# Fitting an antibody Fv to the cysteine loop of a copper chaperone

A surface rich in glycine, alanine and cysteine gives an antibody few large side chains to grip. That was the problem posed by this site on a copper chaperone from Acetobacteraceae, where a cysteine-bearing loop runs into a helix beside a short strand.

Target sequence: MMRFTIENMNCGGCAKGVTATVKAADPSAEIEVQLDRKEITVSGGRTDSDALRGALQAAGWKAETAPA

Starting Fv: VH: EVQLVESGGGLVQPGGSLRLSCAASGFTLSDNWMNWVRQAPGKGLEWVGEIYPKSVESTTHYAESVKGRFTISRDDSKNSLYLQMNSLKTEDTAVYYCARDPPFYFGPGDEEELLAPWGQGTTVTVSS VL: DIVMTQTPLSLSVTPGQPASISCKSSQSLSFPQGYLFYNWVLQKPGQSPQRLIYEASKRDSGVPDRFSGSGSGTDFTLKISRVEAEDVGVYYCMQVDDGLTFGQGTKLEIK

Predicted complex (target, then binder):
């Protein structure tokens, strides 16, 4: 289970964009979004935390790894 | 294959209540951003409210014109979306649509996952 | 609240001629790839709305290539290179943000 904070995820449209970014990087991943805390939890996929953070950042999301 | 069917419209008096239903087939409602949109006679499209997918805590959001009077809910076992309308006003008279806002996709993908169907609508008339 | 303003609100076009509809939002989306959140919807007479363009410029399935969308920031455009009789209806721009925001609609007619 991987956790990220995403500083610029502040609306429903942002949650759609983040979800799409995660699914594009790892179609097998399951994502949970806590929009009020600007956090996501990613599980069930094959992509490691650093690679997924990189994909989020490449798409323009200010994503940082959060403690497990 | 992907389809939305609205029902439950009818004639009600001001101050009354009505519950609309939207049955979905071909996709899982709880994985999608689902919306209610209405259209008053001779007018444009107006957003009513939205329910987020389970993955985003199924939170609901409403237009100011209906906040406190309308409630959106979802029954995952029936793959159905609902709009409970209370304290109805004449200005709530409209055709009501449910609409899927599909997830975005940045690469090659299943074209069916990008479908954004609208239902046929159900008519609500609020008149004394 | 974001306001979507369409121009013109009414358009009368000779068949075979081009048409262009402008949509301006009152604010740009401040997050990445905001253009992905802009759609065009067509409502033909007596029918339910149907999506025409998504992600600002991508045609939905079955939409003829005479329709094209473009734009970024706050300014978005729908163009029809050669209007046909079947294109009659009301065109709405739509933005996804905190819910769905629609423009006022542009009624396209054949003259």
């Amino acid at each position: 289970m991987m956790r990220f904070t995403i500083e610029n995820m502040n609306c429903g449209g942002c949650a759609k964009g983040v979800t799409a970014t995660v699914k594009a990087a790892d179609p097998s991943a399951e994502i949970e979004v806590q929009l009020d805390r600007k956090e996501i939890t990613v599980s069930g996929g094959r992509t490691d935390s650093d690679a997924l953070r990189g994909a989020l950042q490449a798409a323009g999301w200010k994503a940082e790894t959060a403690p497990a | 294959e992907v389809q939305l069917v609205e029902s439950g419209g009818g004639l009600v008096q001001p101050g009354g209540s009505l519950r609309l239903s939207c049955a979905a087939s071909g996709f899982t409602l709880s994985d999608n951003w689902m919306n209610w949109v209405r259209q008053a006679p001779g007018k444009g499209l107006e957003w009513v409210g939205e329910i987020y997918p389970k993955s985003v805590e199924s939170t609901t959001h409403y237009a100011e014109s209906v906040k406190g009077r309308f409630t959106i809910s979802r029954d995952d076992s029936k793959n159905s979306l609902y709009l409970q309308m209370n304290s109805l006003k004449t200005e709530d008279t409209a055709v009501y649509y449910c609409a899927r806002d599909p997830p975005f996709y940045f690469g090659p993908g299943d074209e069916e996952e990008l479908l954004a169907p609208w239902g046929q609508g159900t008519t609500v008339t609020v008149s004394s | 609240d974001i306001v979507m303003t369409q121009t013109p609100l009414s358009l009368s076009v000779t068949p075979g001629q081009p048409a262009s509809i402008s949509c301006k939002s009152s604010q740009s989306l401040s997050f990445p790839q905001g253009y992905l959140f802009y759609n065009w919807v067509l409502q033909k007479p007596g029918q339910s709305p149907q999506r025409l363009i998504y992600e600002a410029s991508k045609r939905d399935s079955g939409v003829p290539d005479r329709f094209s969308g473009s734009g970024s920031g706050t300014d978005f455009t729908l163009k029809i290179s050669r209007v046909e009789a079947e294109d009659v209806g009301v065109y709405y721009c739509m933005q996804v943000d905190d819910g769905l925001t629609f423009g006022q609609g542009t009624k396209l007619e054949i003259k």

All structures and binding outcomes here were computational estimates, and none has been measured. Residues were numbered sequentially along each chain, not by an antibody scheme. Each design was built from and compared with the template, the best design up to that point.

## 1. Heavy 50 and light 98

E to W at heavy position 50, with D to V at light position 98, gave a predicted loss. The tryptophan lay against target G12 but could not keep the salt bridge to target K16, and the valine gave up a hydrogen bond to the G12 backbone. Either polar loss may have mattered.

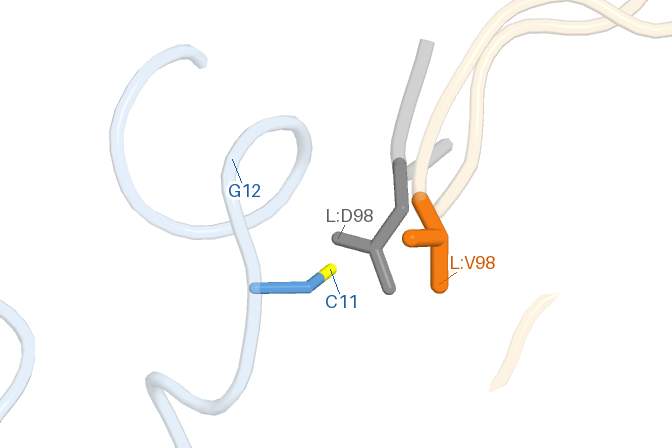
D to V at light position 98, with the old side chain gray, the new one orange, and target C11 and G12 blue. The close-ups each come from a single predicted structure, whose polar contacts are dashed; the text follows the consensus of the predictions, so the two can differ.

## 2. Heavy 101 and 106

In CDR-H3, D to E at heavy position 101 and F to V at heavy position 106 left predicted affinity about level. The longer acid still paired with target K16. Valine lost the ring's contacts with target A20, T21 and A24, suggesting that these were dispensable.

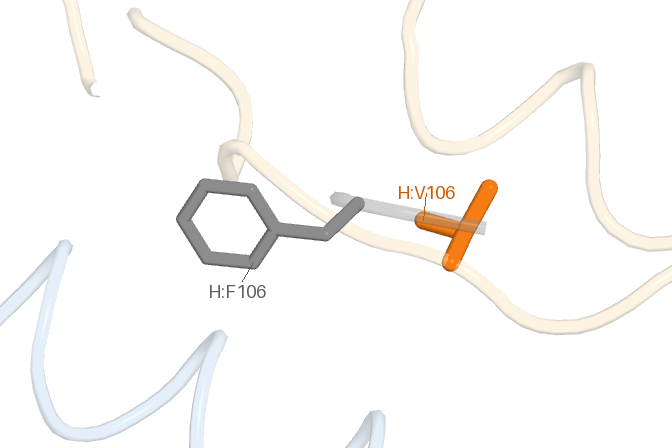
F to V at heavy position 106, with the old binder laid onto the new pose.

## 3. Heavy 57 and light 98

E to V at heavy position 57 and D to W at light position 98 were neutral in silico. Valine removed a like charge near target D36 and met the strand from E32 to Q34, while tryptophan reached target N10, C11 and L35. Loss of the heavy E50 salt bridge may have offset these additions.

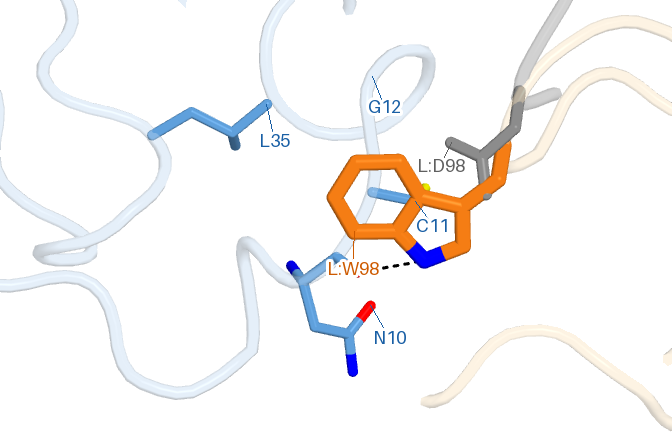
D to W at light position 98, beside target N10, C11, G12 and L35.

## 4. Heavy 55 and light 32

S to D at heavy position 55, with P to Y at light position 32, brought a large predicted loss. The serine had bonded backbone to backbone with target V33, and the proline had rested on target G60 and W61. The new complex could not be modelled reliably, leaving the cause open.

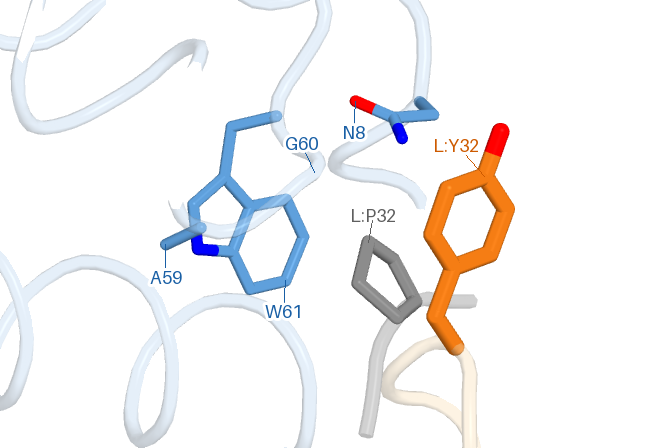
P to Y at light position 32, near target N8, A59, G60 and W61.

## 5. Heavy 33 and light 32

For W to Q at heavy position 33 and P to Y at light position 32, the predicted effect was strongly negative. No dependable binding arrangement emerged. The CDR-H1 tryptophan had covered target A15 and K16 with a broad face that glutamine lacks, but its share of the loss was unknown.

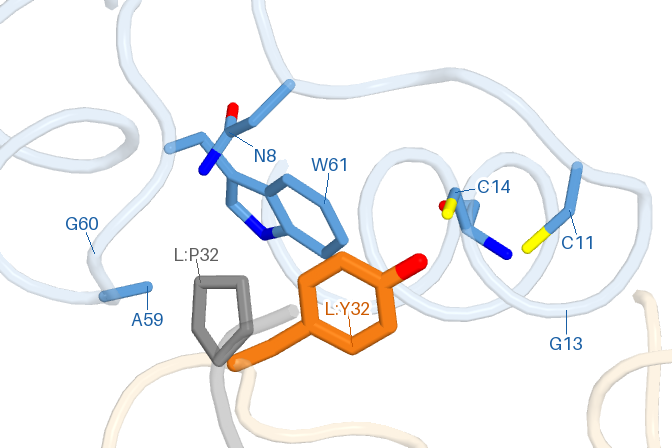
P to Y at light position 32, laid onto the earlier pose near target C14, G60 and W61.

## 6. Heavy 33 and light 96

The design with W to F at heavy position 33 and V to Y at light position 96 greatly underperformed in silico. Both original residues had touched target K16. Shrinking one and enlarging the other may have spoiled that fit, although the placement was too uncertain to tell.

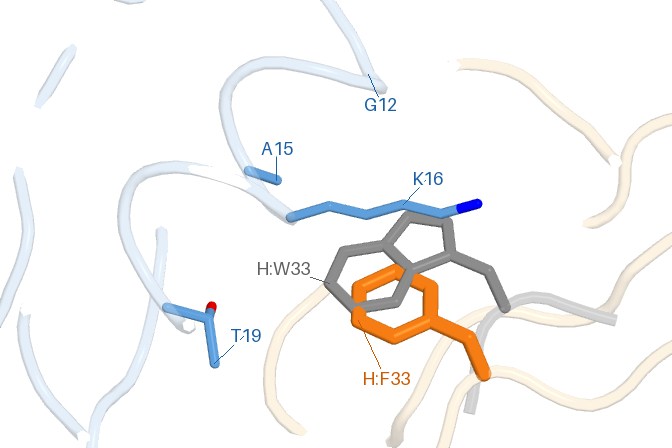
W to F at heavy position 33, with target G12, A15, K16 and T19.

## 7. Heavy 57 and light 35

E to H at heavy position 57 and Y to F at light position 35 produced a predicted gain, and both entered the template. Histidine replaced the acid near target D36, lay along target E32 and Q34, and hydrogen-bonded to Q34 and the V33 backbone. Light position 35 made no stable contact before or after, so histidine was the likelier contributor, though it was not tested alone.

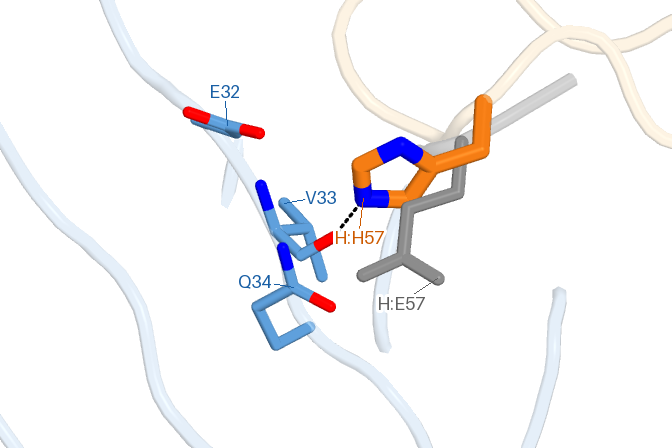
E to H at heavy position 57, beside target E32, V33 and Q34.

## 8. Heavy 101 and light 32

After D to S at heavy position 101 and P to L at light position 32, predicted affinity was much lower. Serine forfeited the salt bridge to target K16. Leucine only grazed target G60, where proline had fitted against both G60 and W61.

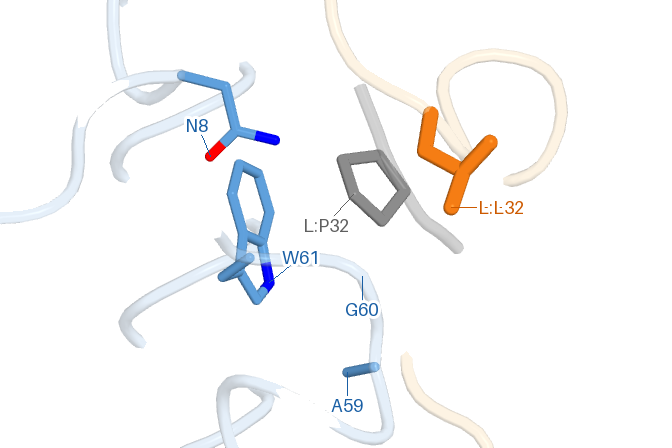
P to L at light position 32, near target N8, A59, G60 and W61.

## 9. Heavy 57 and light 98

H to K at heavy position 57 and D to Y at light position 98 caused a large predicted loss. Lysine merely brushed target Q34, without the histidine's hydrogen bonds. Tyrosine leaned on target G12 but no longer bonded to the G12 and G13 backbone, so polar pairing was lost at both sites.

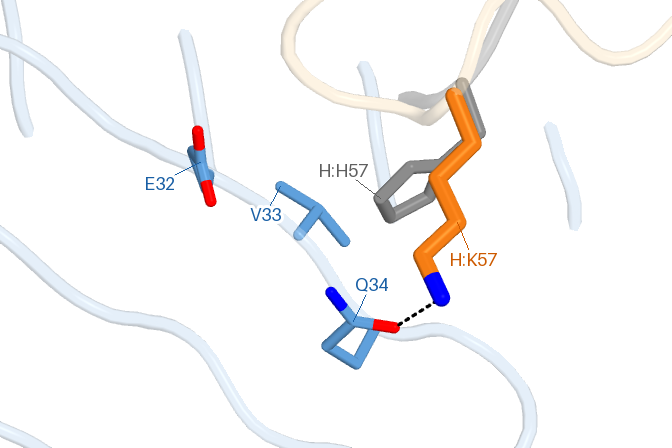
H to K at heavy position 57, with target E32, V33 and Q34.

## 10. Heavy 33 and light 98

W to T at heavy position 33, paired with D to Y at light position 98, had a strongly negative predicted effect. The substitutions removed the ring over target A15, K16 and T19 and the acid beside target G12 and G13. No trustworthy pose showed what took their place.

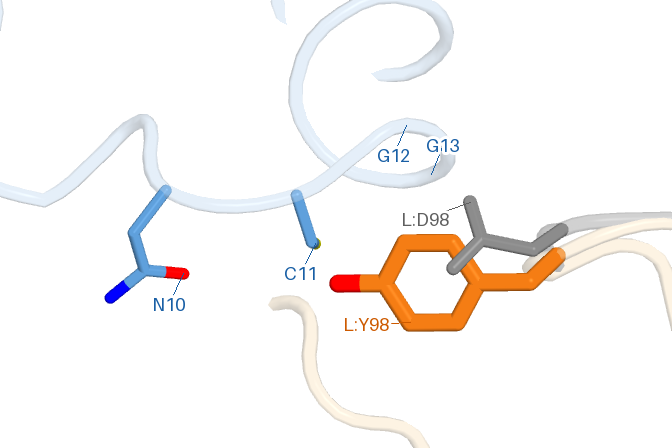
D to Y at light position 98, laid onto the earlier pose beside target N10 through G13.

## 11. Heavy 106 and light 97

With F to H at heavy position 106 and D to P at light position 97, the design underperformed in silico. Heavy position 106 had no lasting contact in either model, and proline kept the backbone bond to target K16. Neighbouring light D98 lost its bond to target G12, perhaps because proline constrained CDR-L3.

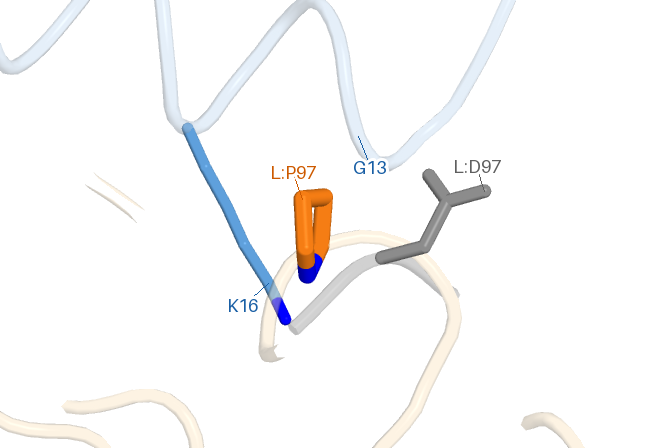
D to P at light position 97, near target G13 and K16.

## 12. Light 31 and 98

F to A at light position 31 and D to T at light position 98 lowered predicted affinity. Alanine could not cover target G13, C14 and W61 as the ring had, and threonine lost the bonds to the target glycines. The Fv shifted, plausibly for lack of support around the cysteine loop.

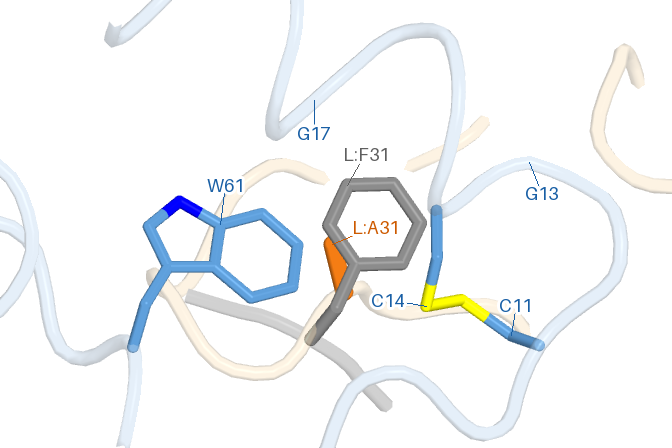
F to A at light position 31, with target C11, G13, C14 and W61.

## 13. Heavy 50 and 55

In CDR-H2, E to W at heavy position 50 and S to F at heavy position 55 made little predicted difference. Tryptophan again traded the salt bridge to target K16 for contact with G12. Phenylalanine kept the backbone bond to target V33 and settled against T19, I31 and V33, possibly compensating.

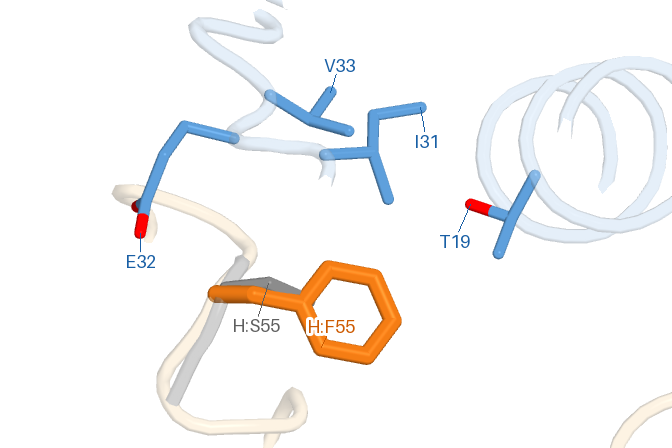
S to F at heavy position 55, beside target T19, I31, E32 and V33.

## 14. Light 31 and 97

F to Y at light position 31 and D to L at light position 97 raised predicted affinity, making this the template. Tyrosine stayed against target C14 and hydrogen-bonded to the N8 backbone. Light position 97 exchanged its backbone bond to target K16 for one to G13, and the leucine touched target C11. The pose shifted and heavy E50 lost its salt bridge, which a closer fit to the cysteine loop may have outweighed.

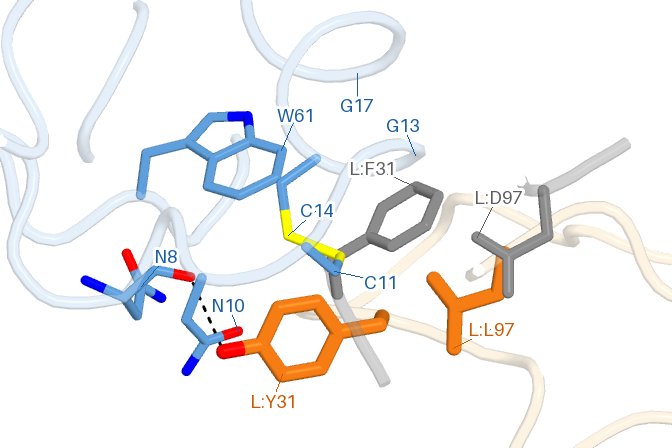
F to Y at light position 31 and D to L at light position 97, with target N8, C11, G13 and C14.

## 15. Light 31 and 32

In CDR-L1, Y back to F at light position 31 and P to K at light position 32 gave a steep predicted loss. The ring still met target C14 but had no hydroxyl for the N8 backbone. The flexible, charged lysine abandoned the proline's seat on target G60 and W61.

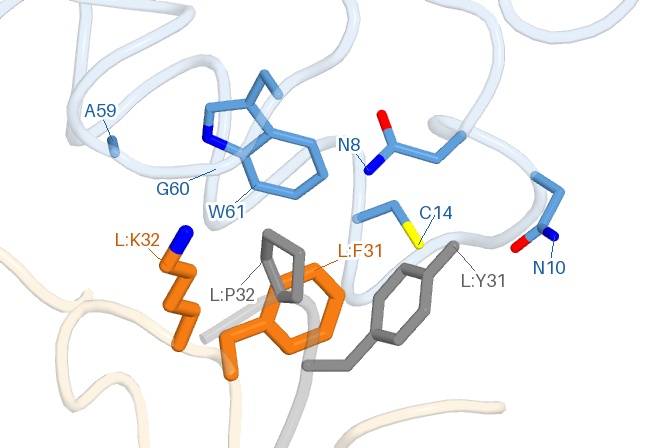
Y to F at light position 31 and P to K at light position 32, near target N8, C14, G60 and W61.

## 16. Heavy 103 and light 31

P to T at heavy position 103 and Y to V at light position 31 left predicted affinity far lower. Threonine lost only a marginal contact with target K16. Valine touched target W61 but gave up N8 and C14, and light L97 parted from target C11, making the light substitution the more probable cause.

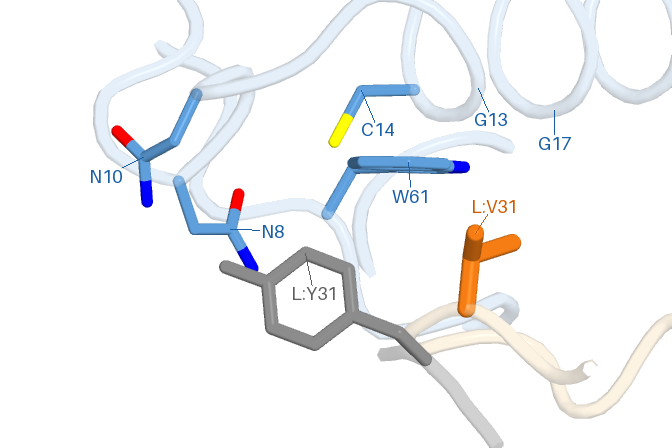
Y to V at light position 31, with target N8, C14 and W61.

## 17. Heavy 55 and light 37

The design carrying S to Y at heavy position 55 and F to S at light position 37 underperformed severely in silico. The backbone bond at heavy position 55 moved from target V33 to I31, and serine lost the ring's contact with target G13. The Fv shifted, taking heavy W33 and V56 off target A15, and a restored heavy E50 salt bridge apparently did not compensate.

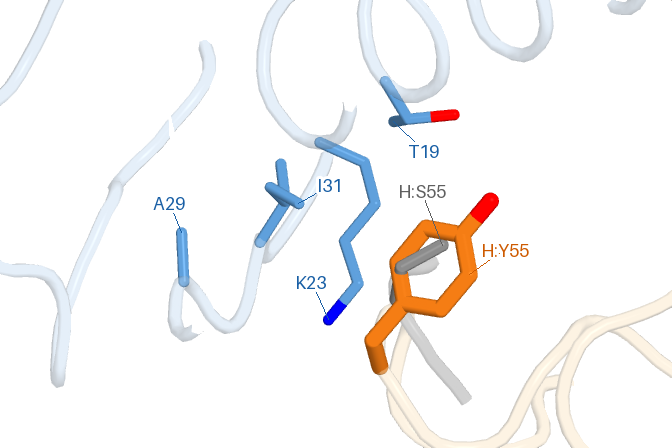
S to Y at heavy position 55, with the old binder laid onto the new pose, near target T19, K23 and I31.

## 18. Heavy 52 and 102

For Y to R at heavy position 52 and P to R at heavy position 102, the predicted effect was positive, and both were kept. Their own contacts did not explain it: heavy R52 only skimmed target G12 and L35, where tyrosine had rested, and heavy R102 lost a backbone bond to target K16. The benefit may have been indirect, since heavy H57 regained its bond to target V33, while heavy P103 and F106 closed on target K16 and T19, respectively.

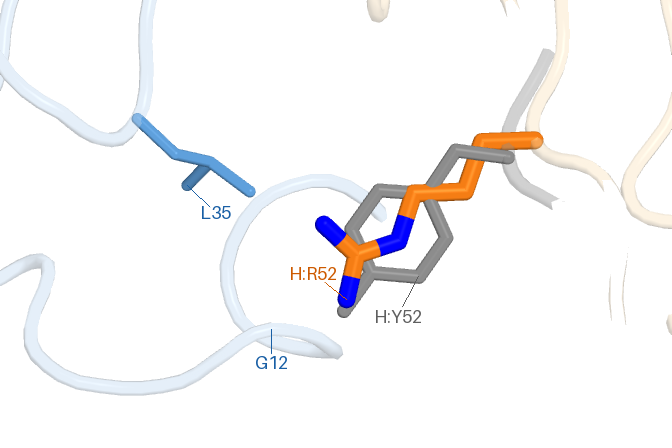
Y to R at heavy position 52, beside target G12 and L35.

## The resulting Fv and what the target favored

Design 18 was the best overall, a large predicted gain over the start. It carried heavy R52, H57 and R102 and light Y31, F35 and L97, and its interface was modelled with confidence.

Final Fv: VH: EVQLVESGGGLVQPGGSLRLSCAASGFTLSDNWMNWVRQAPGKGLEWVGEIRPKSVHSTTHYAESVKGRFTISRDDSKNSLYLQMNSLKTEDTAVYYCARDRPFYFGPGDEEELLAPWGQGTTVTVSS VL: DIVMTQTPLSLSVTPGQPASISCKSSQSLSYPQGFLFYNWVLQKPGQSPQRLIYEASKRDSGVPDRFSGSGSGTDFTLKISRVEAEDVGVYYCMQVLDGLTFGQGTKLEIK

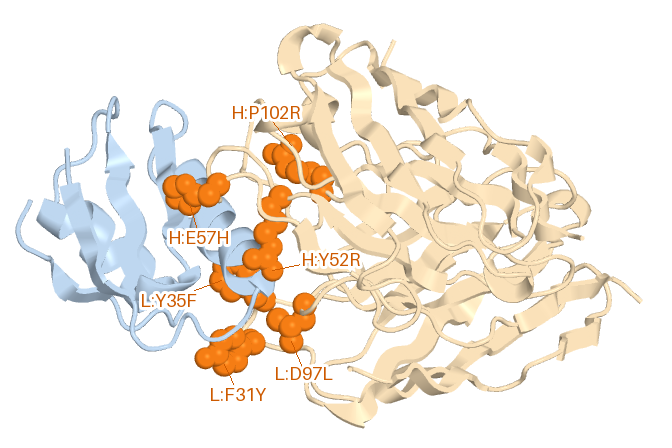
The final complex, with the target pale blue, the binder pale orange and the substituted side chains as orange spheres.

The predictions favored a binder that covered the target's small residues and hydrogen-bonded to its exposed backbone. At the cysteine loop, this meant a hydroxyl-bearing ring at light 31, leucine at light 97 and a ring at light 37 over target G13. Compact light P32, joined by light F35, suited the patch around target W61. On the helix, the favored arrangement surrounded target K16 with heavy W33, heavy F104 and an acid at heavy 101, while the salt bridge from heavy E50 appeared dispensable. Along the strand, it combined a backbone bond from heavy 55, nonpolar contact from heavy V56 and a hydrogen-bonding histidine at heavy 57.

The predictions argued against replacing heavy W33 or light P32, since every such design showed a large predicted loss. They also disfavored small side chains at light 31 and 37, serine at heavy 101 and lysine at heavy 57, and no design replacing light D98 gave a predicted gain. Because all substitutions came in pairs, these preferences for single positions remained inferences.